Target, a cupin domain-containing protein from Flavobacteriales: MKVKKNPKTQLLSEGKVFKNLKMMAEANTIGPKHLSVEESVLVILKGKAVLKINDKEYALEVGETKIIPGGIEHYLEIIEDTEAIHIMPVDNKIKILIE

Starting antibody Fv: VH: EVQLVQSGAEVKKPGASVKVSCKASGYTFTDAYMYWVRQAPGQGLEWIGEIIPKYNVINFNEKFKSRATLTVDTSTSTAYLELSSLRSEDTAVYYCAREYGDTYWGQGTLVTVSS VL: DIQMTQSPSSLSASVGDRVTITCKASQNVTLGVAWFQQKPGKAPKGLIRSMSRLQSGVPSRFSGSGSGTDFTLTISSLQPEDFATYYCQQSNYLIDTFGQGTKVEIK

The predicted pose of the binder on its target:
């Protein structure tokens, strides 16, 4: 049974166009549903996760990337301890859904 | 330059509705999101809700969800807040704000609810 | 709802003073908070976004910092035009919330 737990997120770097956030999440957890205003890129550095979006699932492993459309609710199910990079426009906003 | 120009002050009786407009200029209307805030006399800022025009996504403070409506008219770059079933405690200055990076605010619209 | 608690509620300071205002969230706000300035009878004005990014046209004496649940707005050398009420805001969740405000008054 998987536990709901927010991943740790850290701003790593920021340019004039893009910003990079590091995400770290524990195995056997489910991240919160969220959306962002702009499309973004998720890159898996370590571990395994499943992206849940539009009633579809996408398994993600080390080195895999995924374009996440703007305006669409999604969440991650964490299989192994995972580290990822989230690349997005500097002025992008992320909205976390509480329940 | 970014500008948000709001409609003029309103005086309403309890039970009525009010619709405040916020006309935006100086940016591509659908690139940013807009939110509404009110401030009762002598009080702090209270967030009402937001609309993301690009996706027509709307979120409300639960306090207002049953009485508030947010809409946009992209052809006129205008956002609207409608608040129904007004009570005296709804007397406040109502602001629109636009955010995409920097935040810009309208001048405010005083809504007075009195019998 | 995420509650944002500012400290202090008010303070008195002299021109040239270093002023620090704190904002504490009831839950993690990992993507930061925004800070706004409001003078009587005026609309709020954006100062800081995403915790530490200064908005265009805001003097460099304003800075923001913090992480997790604890955030700080600092004015390094208070100027006459800085006497105002300051608000923090979180927008990491569906429902945004503001702190209750901190009034900065002349001593």
């Amino acid at each position: 049974m998987k536990v709901k737990k927010n991943p740790k997120t850290q701003l790593l770097s920021e340019g004039k166009v893009f910003k990079n956030l590091k995400m770290m999440a524990e195995a056997n957890t489910i991240g919160p549903k969220h959306l962002s205003v702009e499309e973004s890129v998720l890159v898996i550095l370590k571990g395994k996760a499943v992206l849940k979006i539009n009633d579809k699932e996408y398994a993600l492993e080390v080195g895999e990337t995924k374009i996440i459309p703007g305006g669409i609710e999604h969440y991650l199910e964490i299989i192994e301890d995972t580290e990822a990079i989230h690349i997005m426009p500097v002025d992008n906003k992320i909205k976390i859904l509480i329940e | 330059e970014v500008q948000l120009v709001q409609s003029g002050a309103e005086v309403k009786k309890p039970g009525a509705s009010v619709k405040v407009s916020c006309k935006a200029s100086g940016y591509t209307f659908t690139d940013a999101y807009m939110y509404w805030v009110r401030q009762a006399p002598g009080q702090g800022l209270e967030w009402i809700g937001e609309i993301i025009p690009k996706y027509n996504v709307i979120n409300f403070n639960e306090k207002f969800k049953s009485r508030a409506t947010l809409t946009v008219d992209t052809s006129t770059s205008t956002a609207y807040l409608e608040l129904s079933s007004l009570r005296s405690e709804d007397t406040a200055v109502y602001y629109c704000a636009r955010e995409y990076g920097d935040t810009y605010w309208g001048q405010g619209t005083l809504v007075t609810v009195s019998s | 709802d995420i509650q944002m608690t500012q400290s202090p509620s008010s303070l008195s300071a002299s021109v040239g003073d270093r002023v620090t205002i704190t904002c504490k969230a009831s839950q993690n706000v990992t993507l930061g908070v925004a800070w706004f300035q409001q003078k009587p009878g005026k609309a709020p004005k954006g100062l800081i976004r995403s915790m530490s990014r200064l908005q265009s046209g805001v003097p460099s004496r304003f800075s923001g910092s913090g992480s997790g649940t604890d955030f700080t707005l600092t004015i390094s050398s208070l100027q006459p035009e800085d006497f105002a009420t300051y608000y923090c805001q979180q927008s990491n969740y569906l429902i945004d919330t503001f702190g209750q405000g901190t009034k900065v008054e002349i001593k």

The site was mostly loop, covering target N6, L35 to E38, G70, G71, D91 and K93 to I98, along with strand residues L11 and E14. At the start, heavy-chain Y33 and E99 and light-chain S91 met target K93, while heavy-chain E50 and light-chain D96 paired with target K95. Light-chain CDR-L3 ran alongside target I96 to I98, and heavy-chain Y55 lay against target V37, G70 and G71. Numbering is sequential along each chain. All structures and binding outcomes here were computed, not measured.

Light-chain L94W, in CDR-L3, was predicted to be harmless. The leucine had rested against target L97 and made a backbone hydrogen bond with target I96, whereas tryptophan only grazed target K95 and I96. A new hydrogen bond from heavy-chain Y100 to target E38 may have compensated. The starting sequence remained the working design.

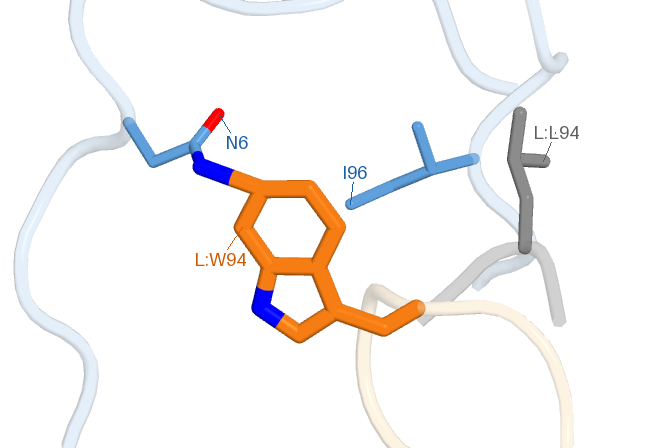
Light-chain L94W near target N6 and I96, with the old binder laid onto the new pose, the old side chain gray, the new one orange and target residues blue. The close-ups each come from a single predicted structure, whose polar contacts are dashed; the text follows the consensus of the predictions, so the two can differ.

Heavy-chain Y33W+Y100F with light-chain S91E+N92V gave a large predicted loss. Heavy-chain Y33 and light-chain S91 had both hydrogen-bonded to target K93, so two of the swaps altered the surroundings of one lysine. The variant could not be placed reliably on the target, and no single swap could be blamed.

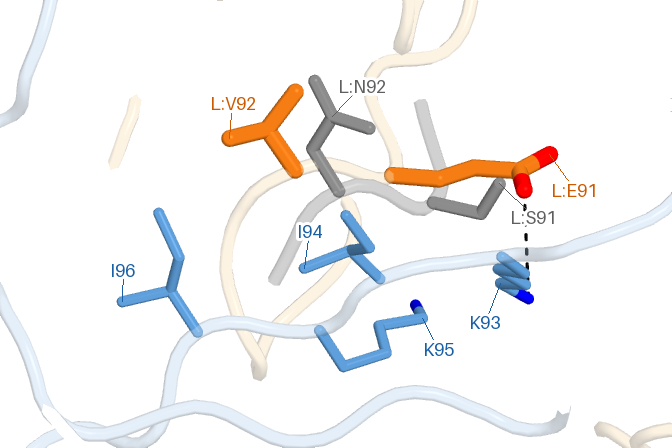
Light-chain S91E+N92V with target K93, I94, K95 and I96.

Heavy-chain Y33F with light-chain S91V+Y93R+D96L was predicted to diminish binding sharply. These swaps removed hydroxyls that had bonded to target K93, an acid paired with target K95, and a ring lying on target I96 and I98. The modelled pose was uncertain, but stripping polar partners from the lysines while adding positive charge nearby was a plausible cause.

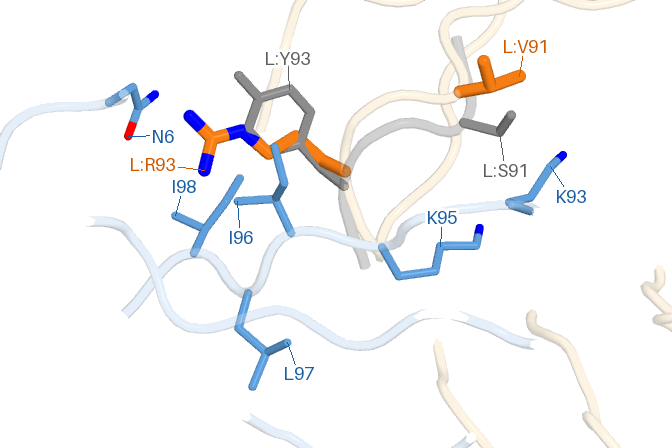
Light-chain Y93R+S91V laid onto the earlier pose, with target N6, K93 and K95 to I98.

Heavy-chain Y100V, in CDR-H3, left predicted binding about level and was not kept. Tyrosine had only brushed target E38, and valine only brushed target D91, suggesting a peripheral position. Heavy-chain Y33 and Y55 lost their hydrogen bonds to the target, while heavy-chain V57 reached target G71 and heavy-chain G101 bonded through its backbone to target D91.

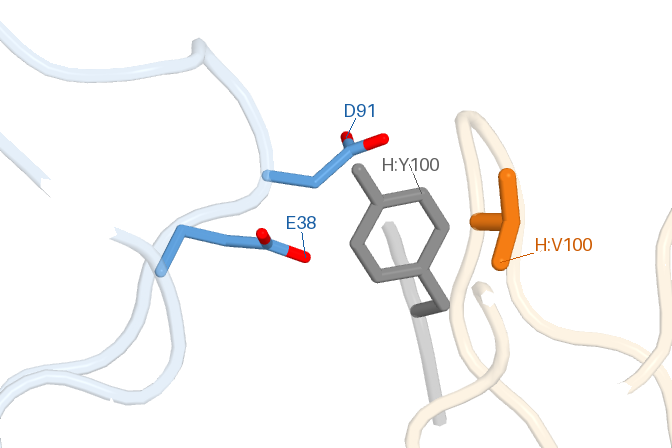
Heavy-chain Y100V with target E38 and D91.

Light-chain N92L, in CDR-L3, produced a predicted gain. Asparagine had offered only a backbone hydrogen bond to target I96. Leucine preserved that bond and added side-chain contact with target I94 and I96, so a nonpolar group probably suited these isoleucines better than an amide. Light-chain Y93 also gained a hydrogen bond to target N6. This variant became the working design.

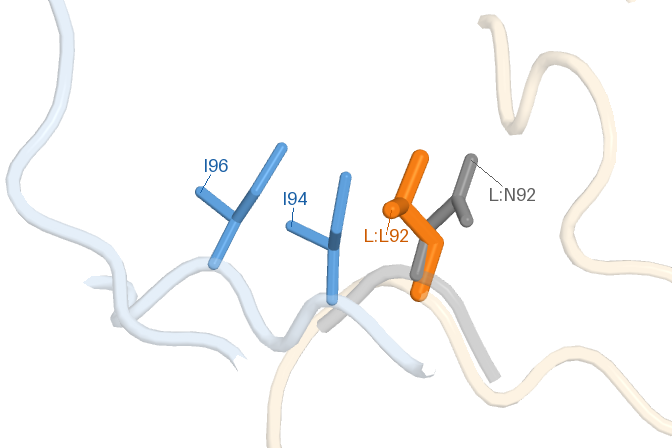
Light-chain N92L with target I94 and I96.

Heavy-chain Y33D, in CDR-H1, was predicted to be very harmful. Tyrosine had both leaned on and hydrogen-bonded to target K93. Aspartate formed a salt bridge with that lysine, as did heavy-chain E50, but light-chain S91 lost its hydrogen bond to it. Charge pairing apparently could not replace the ring's broad contact.

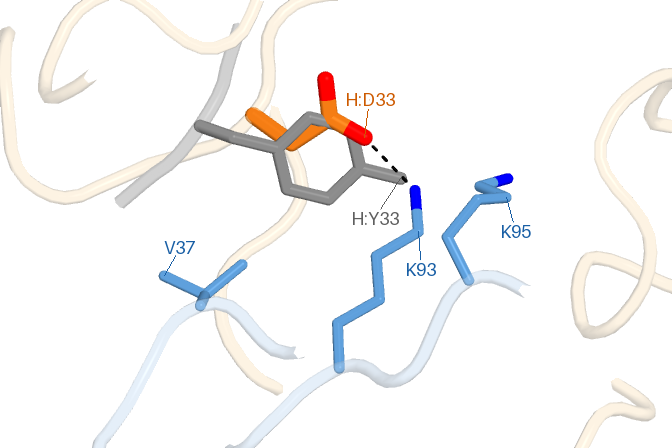
Heavy-chain Y33D with target V37, K93 and K95.

Light-chain R49Y+D96G led to a predicted loss. Framework R49 had formed a salt bridge with target D91, and D96 in CDR-L3 another with target K95. Neither replacement held a lasting contact, and heavy-chain K54 also lost its pairing with target E38. The missing charge pairs likely mattered, though their shares could not be separated.

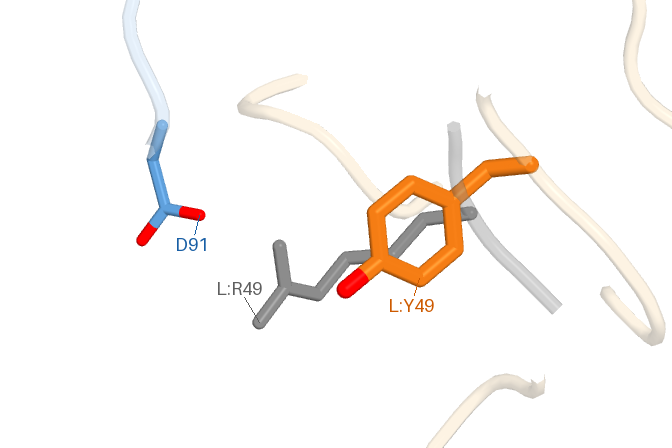
Light-chain R49Y with target D91.

Heavy-chain I52S+Y55A, both in CDR-H2, brought a steep predicted loss and left the pose uncertain. Isoleucine had touched target V37, while tyrosine had covered target V37, G70 and G71 and hydrogen-bonded to the V37 backbone. Glycines leave a flat surface that a ring can cover, and the two small replacements probably could not reach this patch.

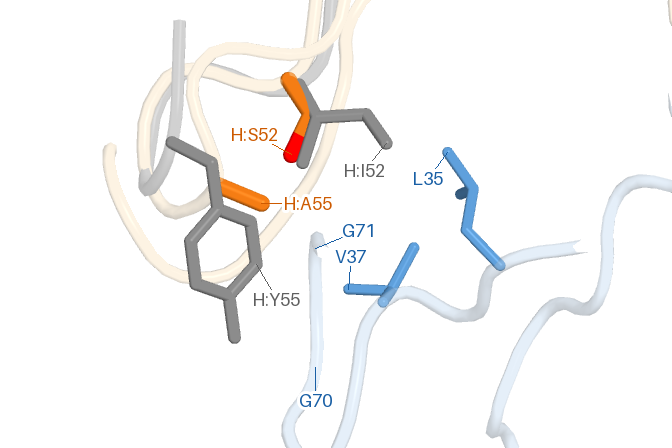
Heavy-chain Y55A+I52S laid onto the earlier pose, with target L35, V37, G70 and G71.

Heavy-chain K54R+Y100H was predicted to boost binding. In CDR-H2, arginine retained the lysine's salt bridge with target E38 and added a hydrogen bond to the target V37 backbone, as its branched tip allows. Histidine, like tyrosine, only skimmed target E38 and D91. The clearer contact change was at the arginine, but the swaps were not tested apart. Both entered the working design.

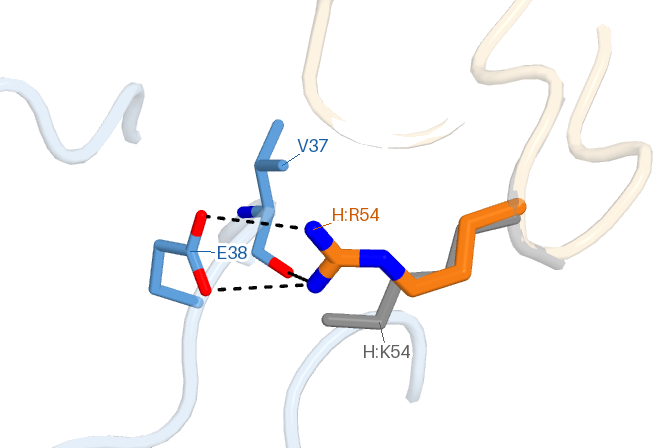
Heavy-chain K54R with target V37 and E38.

Heavy-chain E99Q, in CDR-H3, was predicted to be harmful. Glutamate had lain against target K93 and formed a salt bridge with it, whereas glutamine hardly reached it. Since the two side chains are nearly the same size, the negative charge was probably what counted.

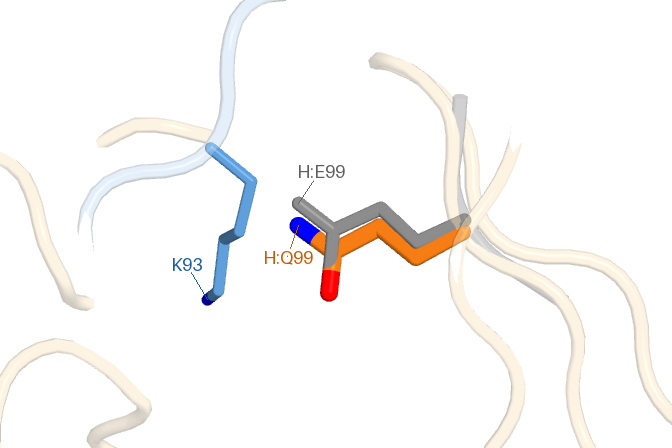
Heavy-chain E99Q with target K93.

Heavy-chain A32G with light-chain G32D+S91D+D96Y gave a predicted gain. Light-chain D32 in CDR-L1 formed a salt bridge with target K93, which glycine had not engaged. Light-chain D91 paired with both target K93 and K95, where serine had offered only hydrogen bonds. Light-chain Y96 traded the aspartate's salt bridge for a hydrogen bond and ring contact with target K95, and heavy-chain G32 just grazed target V37.

Heavy-chain Y33 shifted onto target V37 and the K93 backbone, while heavy-chain E50 lost its pairing with target K95 and heavy-chain R54 its backbone bond to target V37. Giving the lysines acids for their tips and rings for their stems may explain the net benefit. All four swaps joined the working design as a set.

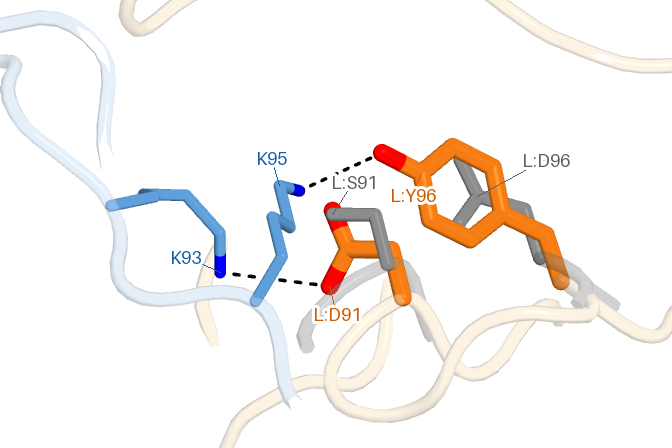
Light-chain S91D+D96Y with target K93 and K95.

Heavy-chain R54K+I58K with light-chain D32G+I95P was predicted to be roughly neutral and was set aside. Heavy-chain K54 still paired with target E38, and heavy-chain position 58 and light-chain position 95 stayed off the target. The light-chain D32 salt bridge with target K93 disappeared, suggesting it was dispensable in this combination. Heavy-chain Y55 slipped off target V37, while heavy-chain Y33 gained contacts with both target lysines.

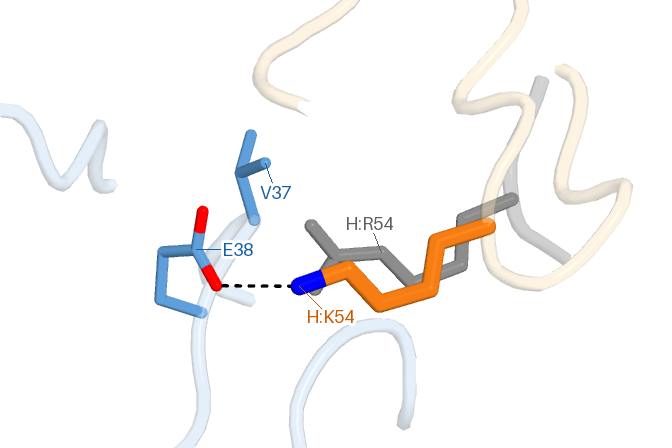
Heavy-chain R54K with target V37 and E38.

Heavy-chain Y33R+Y55W with light-chain Y93M+Y96V was predicted to diminish binding greatly. Heavy-chain R33 put positive charge beside target K93 and K95, and light-chain V96 lost the tyrosine's hold on target K95. Heavy-chain W55 still covered target G70 and G71, and light-chain M93 still lay on target I96 and I98. The changes around the lysines were therefore the likelier culprits, though none was isolated.

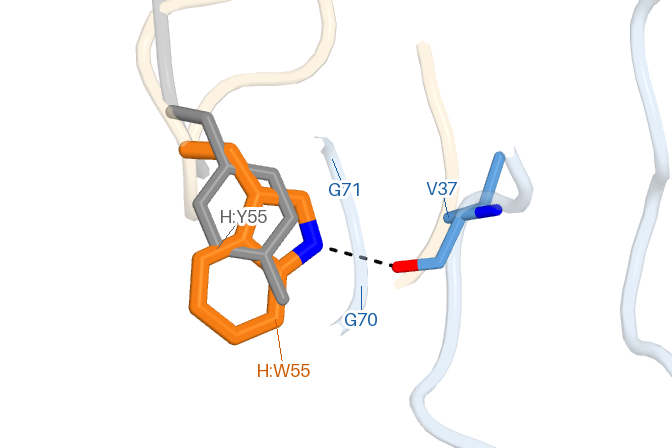
Heavy-chain Y55W with target V37, G70 and G71.

For heavy-chain Y55D, the result was a predicted loss. Aspartate made only faint contact with target V37, G70 and G71, giving up the ring's coverage and its hydrogen bond to the V37 backbone. A short, charged group seemed a poor match for this uncharged patch. Light-chain D91 also let go of target K95, which paired with heavy-chain E50 instead.

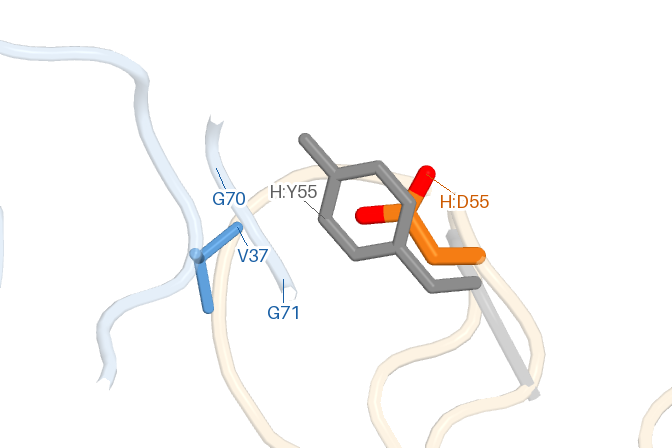
Heavy-chain Y55D with target V37, G70 and G71.

Light-chain Y96W made little predicted difference and was not adopted. Tryptophan scarcely met target K95, where tyrosine had made close contact and a hydrogen bond. Heavy-chain Y35 supplied a replacement hydrogen bond, and light-chain I95 reached target I98. These may have offset the losses, which included the salt bridges of light-chain R49 with target D91 and light-chain D91 with target K95.

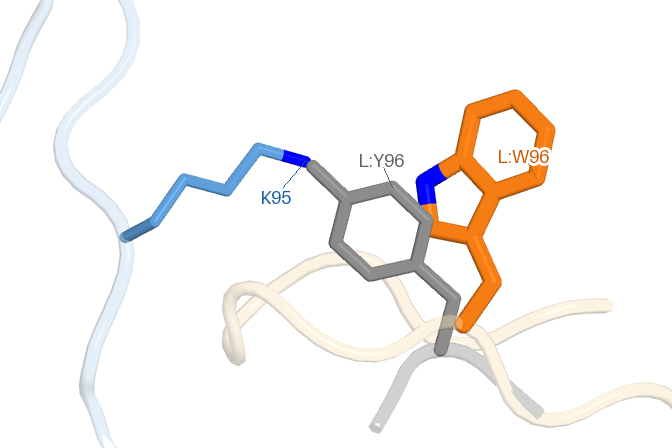
Light-chain Y96W with target K95.

Heavy-chain R54K with light-chain Y96M was predicted to be strongly harmful. Lysine preserved the salt bridge with target E38, but methionine made little contact with target K95, and heavy-chain Y55 came away from target V37. Similar contact losses had appeared separately in neutral variants, so the contacts did not fully explain a drop this large.

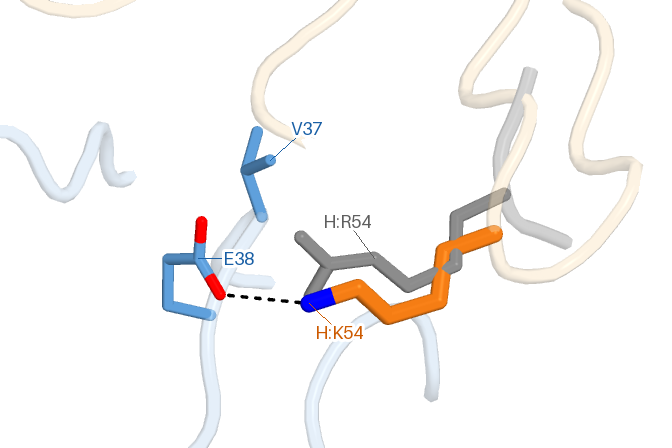
Heavy-chain R54K with target V37 and E38.

Heavy-chain R54K+V57A with light-chain M51A+Y96D resulted in a predicted loss. Light-chain D96 replaced the ring contact on target K95 with a salt bridge. Heavy-chain K54 kept its pairing with target E38, heavy-chain A57 settled against target G71, and light-chain position 51 stayed clear of the target. Heavy-chain Y55 again left target V37. With acids already around target K95, another may have been worth less than a ring, although the swaps were confounded.

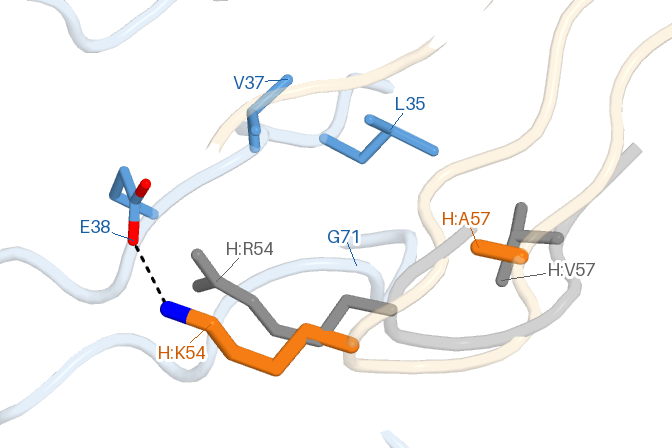
Heavy-chain R54K+V57A with target L35, V37, E38 and G71.

Light-chain M51A alone, in CDR-L2, was predicted to be helpful. Neither methionine nor alanine held any persistent contact with the target, so the contacts did not explain the gain. An indirect effect on the loop between light-chain R49 and R53, which paired with target D91 and E14, was possible. The swap was kept.

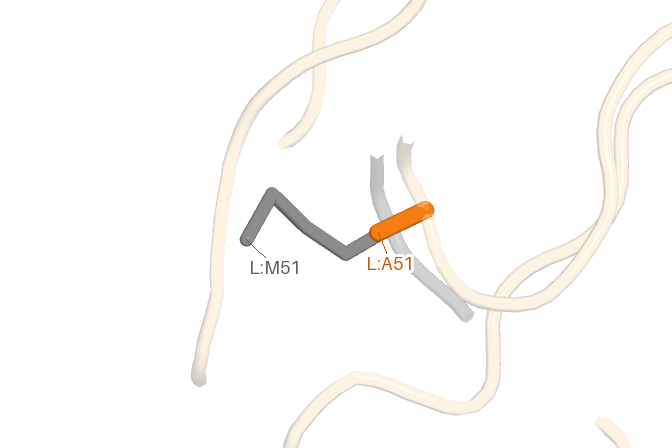
Light-chain M51A, with no target residue close enough to be drawn.

That last variant was the best overall, with a large predicted gain over the start and a confidently modelled interface. It carried heavy-chain A32G+K54R+Y100H and light-chain G32D+M51A+S91D+N92L+D96Y.

Final sequence: VH: EVQLVQSGAEVKKPGASVKVSCKASGYTFTDGYMYWVRQAPGQGLEWIGEIIPRYNVINFNEKFKSRATLTVDTSTSTAYLELSSLRSEDTAVYYCAREHGDTYWGQGTLVTVSS VL: DIQMTQSPSSLSASVGDRVTITCKASQNVTLDVAWFQQKPGKAPKGLIRSASRLQSGVPSRFSGSGSGTDFTLTISSLQPEDFATYYCQQDLYLIYTFGQGTKVEIK

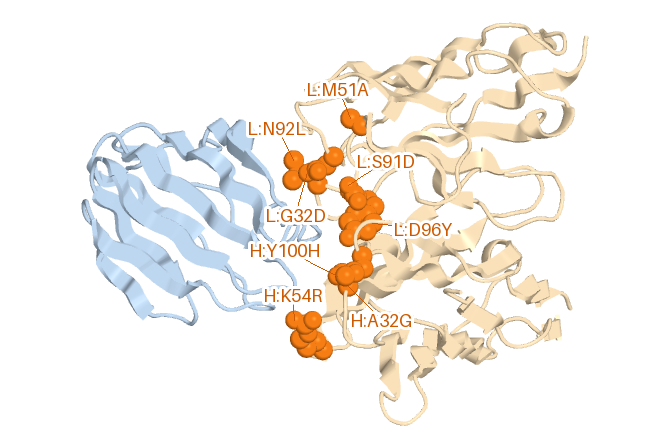
The whole final complex, with the target pale blue, the binder pale orange and side chains that differ from the start as orange spheres.

The predictions favor a binder that surrounds target K93 and K95 with both acids and aromatic rings: acids at heavy-chain 99 and light-chain 91, tyrosine at heavy-chain 33, and tyrosine or tryptophan at light-chain 96. Along target I94 to I98, they favor CDR-L3 backbone hydrogen bonds supported by nonpolar side chains, especially leucine at light-chain 92. Target V37, G70 and G71 appear to need a ring at heavy-chain 55, with isoleucine alongside at heavy-chain 52. Positive side chains at heavy-chain 54 and light-chain 49 and 53 match target E38, D91 and E14, respectively, and the small alanine is preferred to methionine at light-chain 51.

The predictions disfavor trading heavy-chain Y33 or Y55 for a short acid, even when a new salt bridge forms, and neutralizing heavy-chain E99. Positive charge beside the target lysines and nonaromatic replacements for light-chain Y96 also look best avoided, though that evidence came only from combined swaps.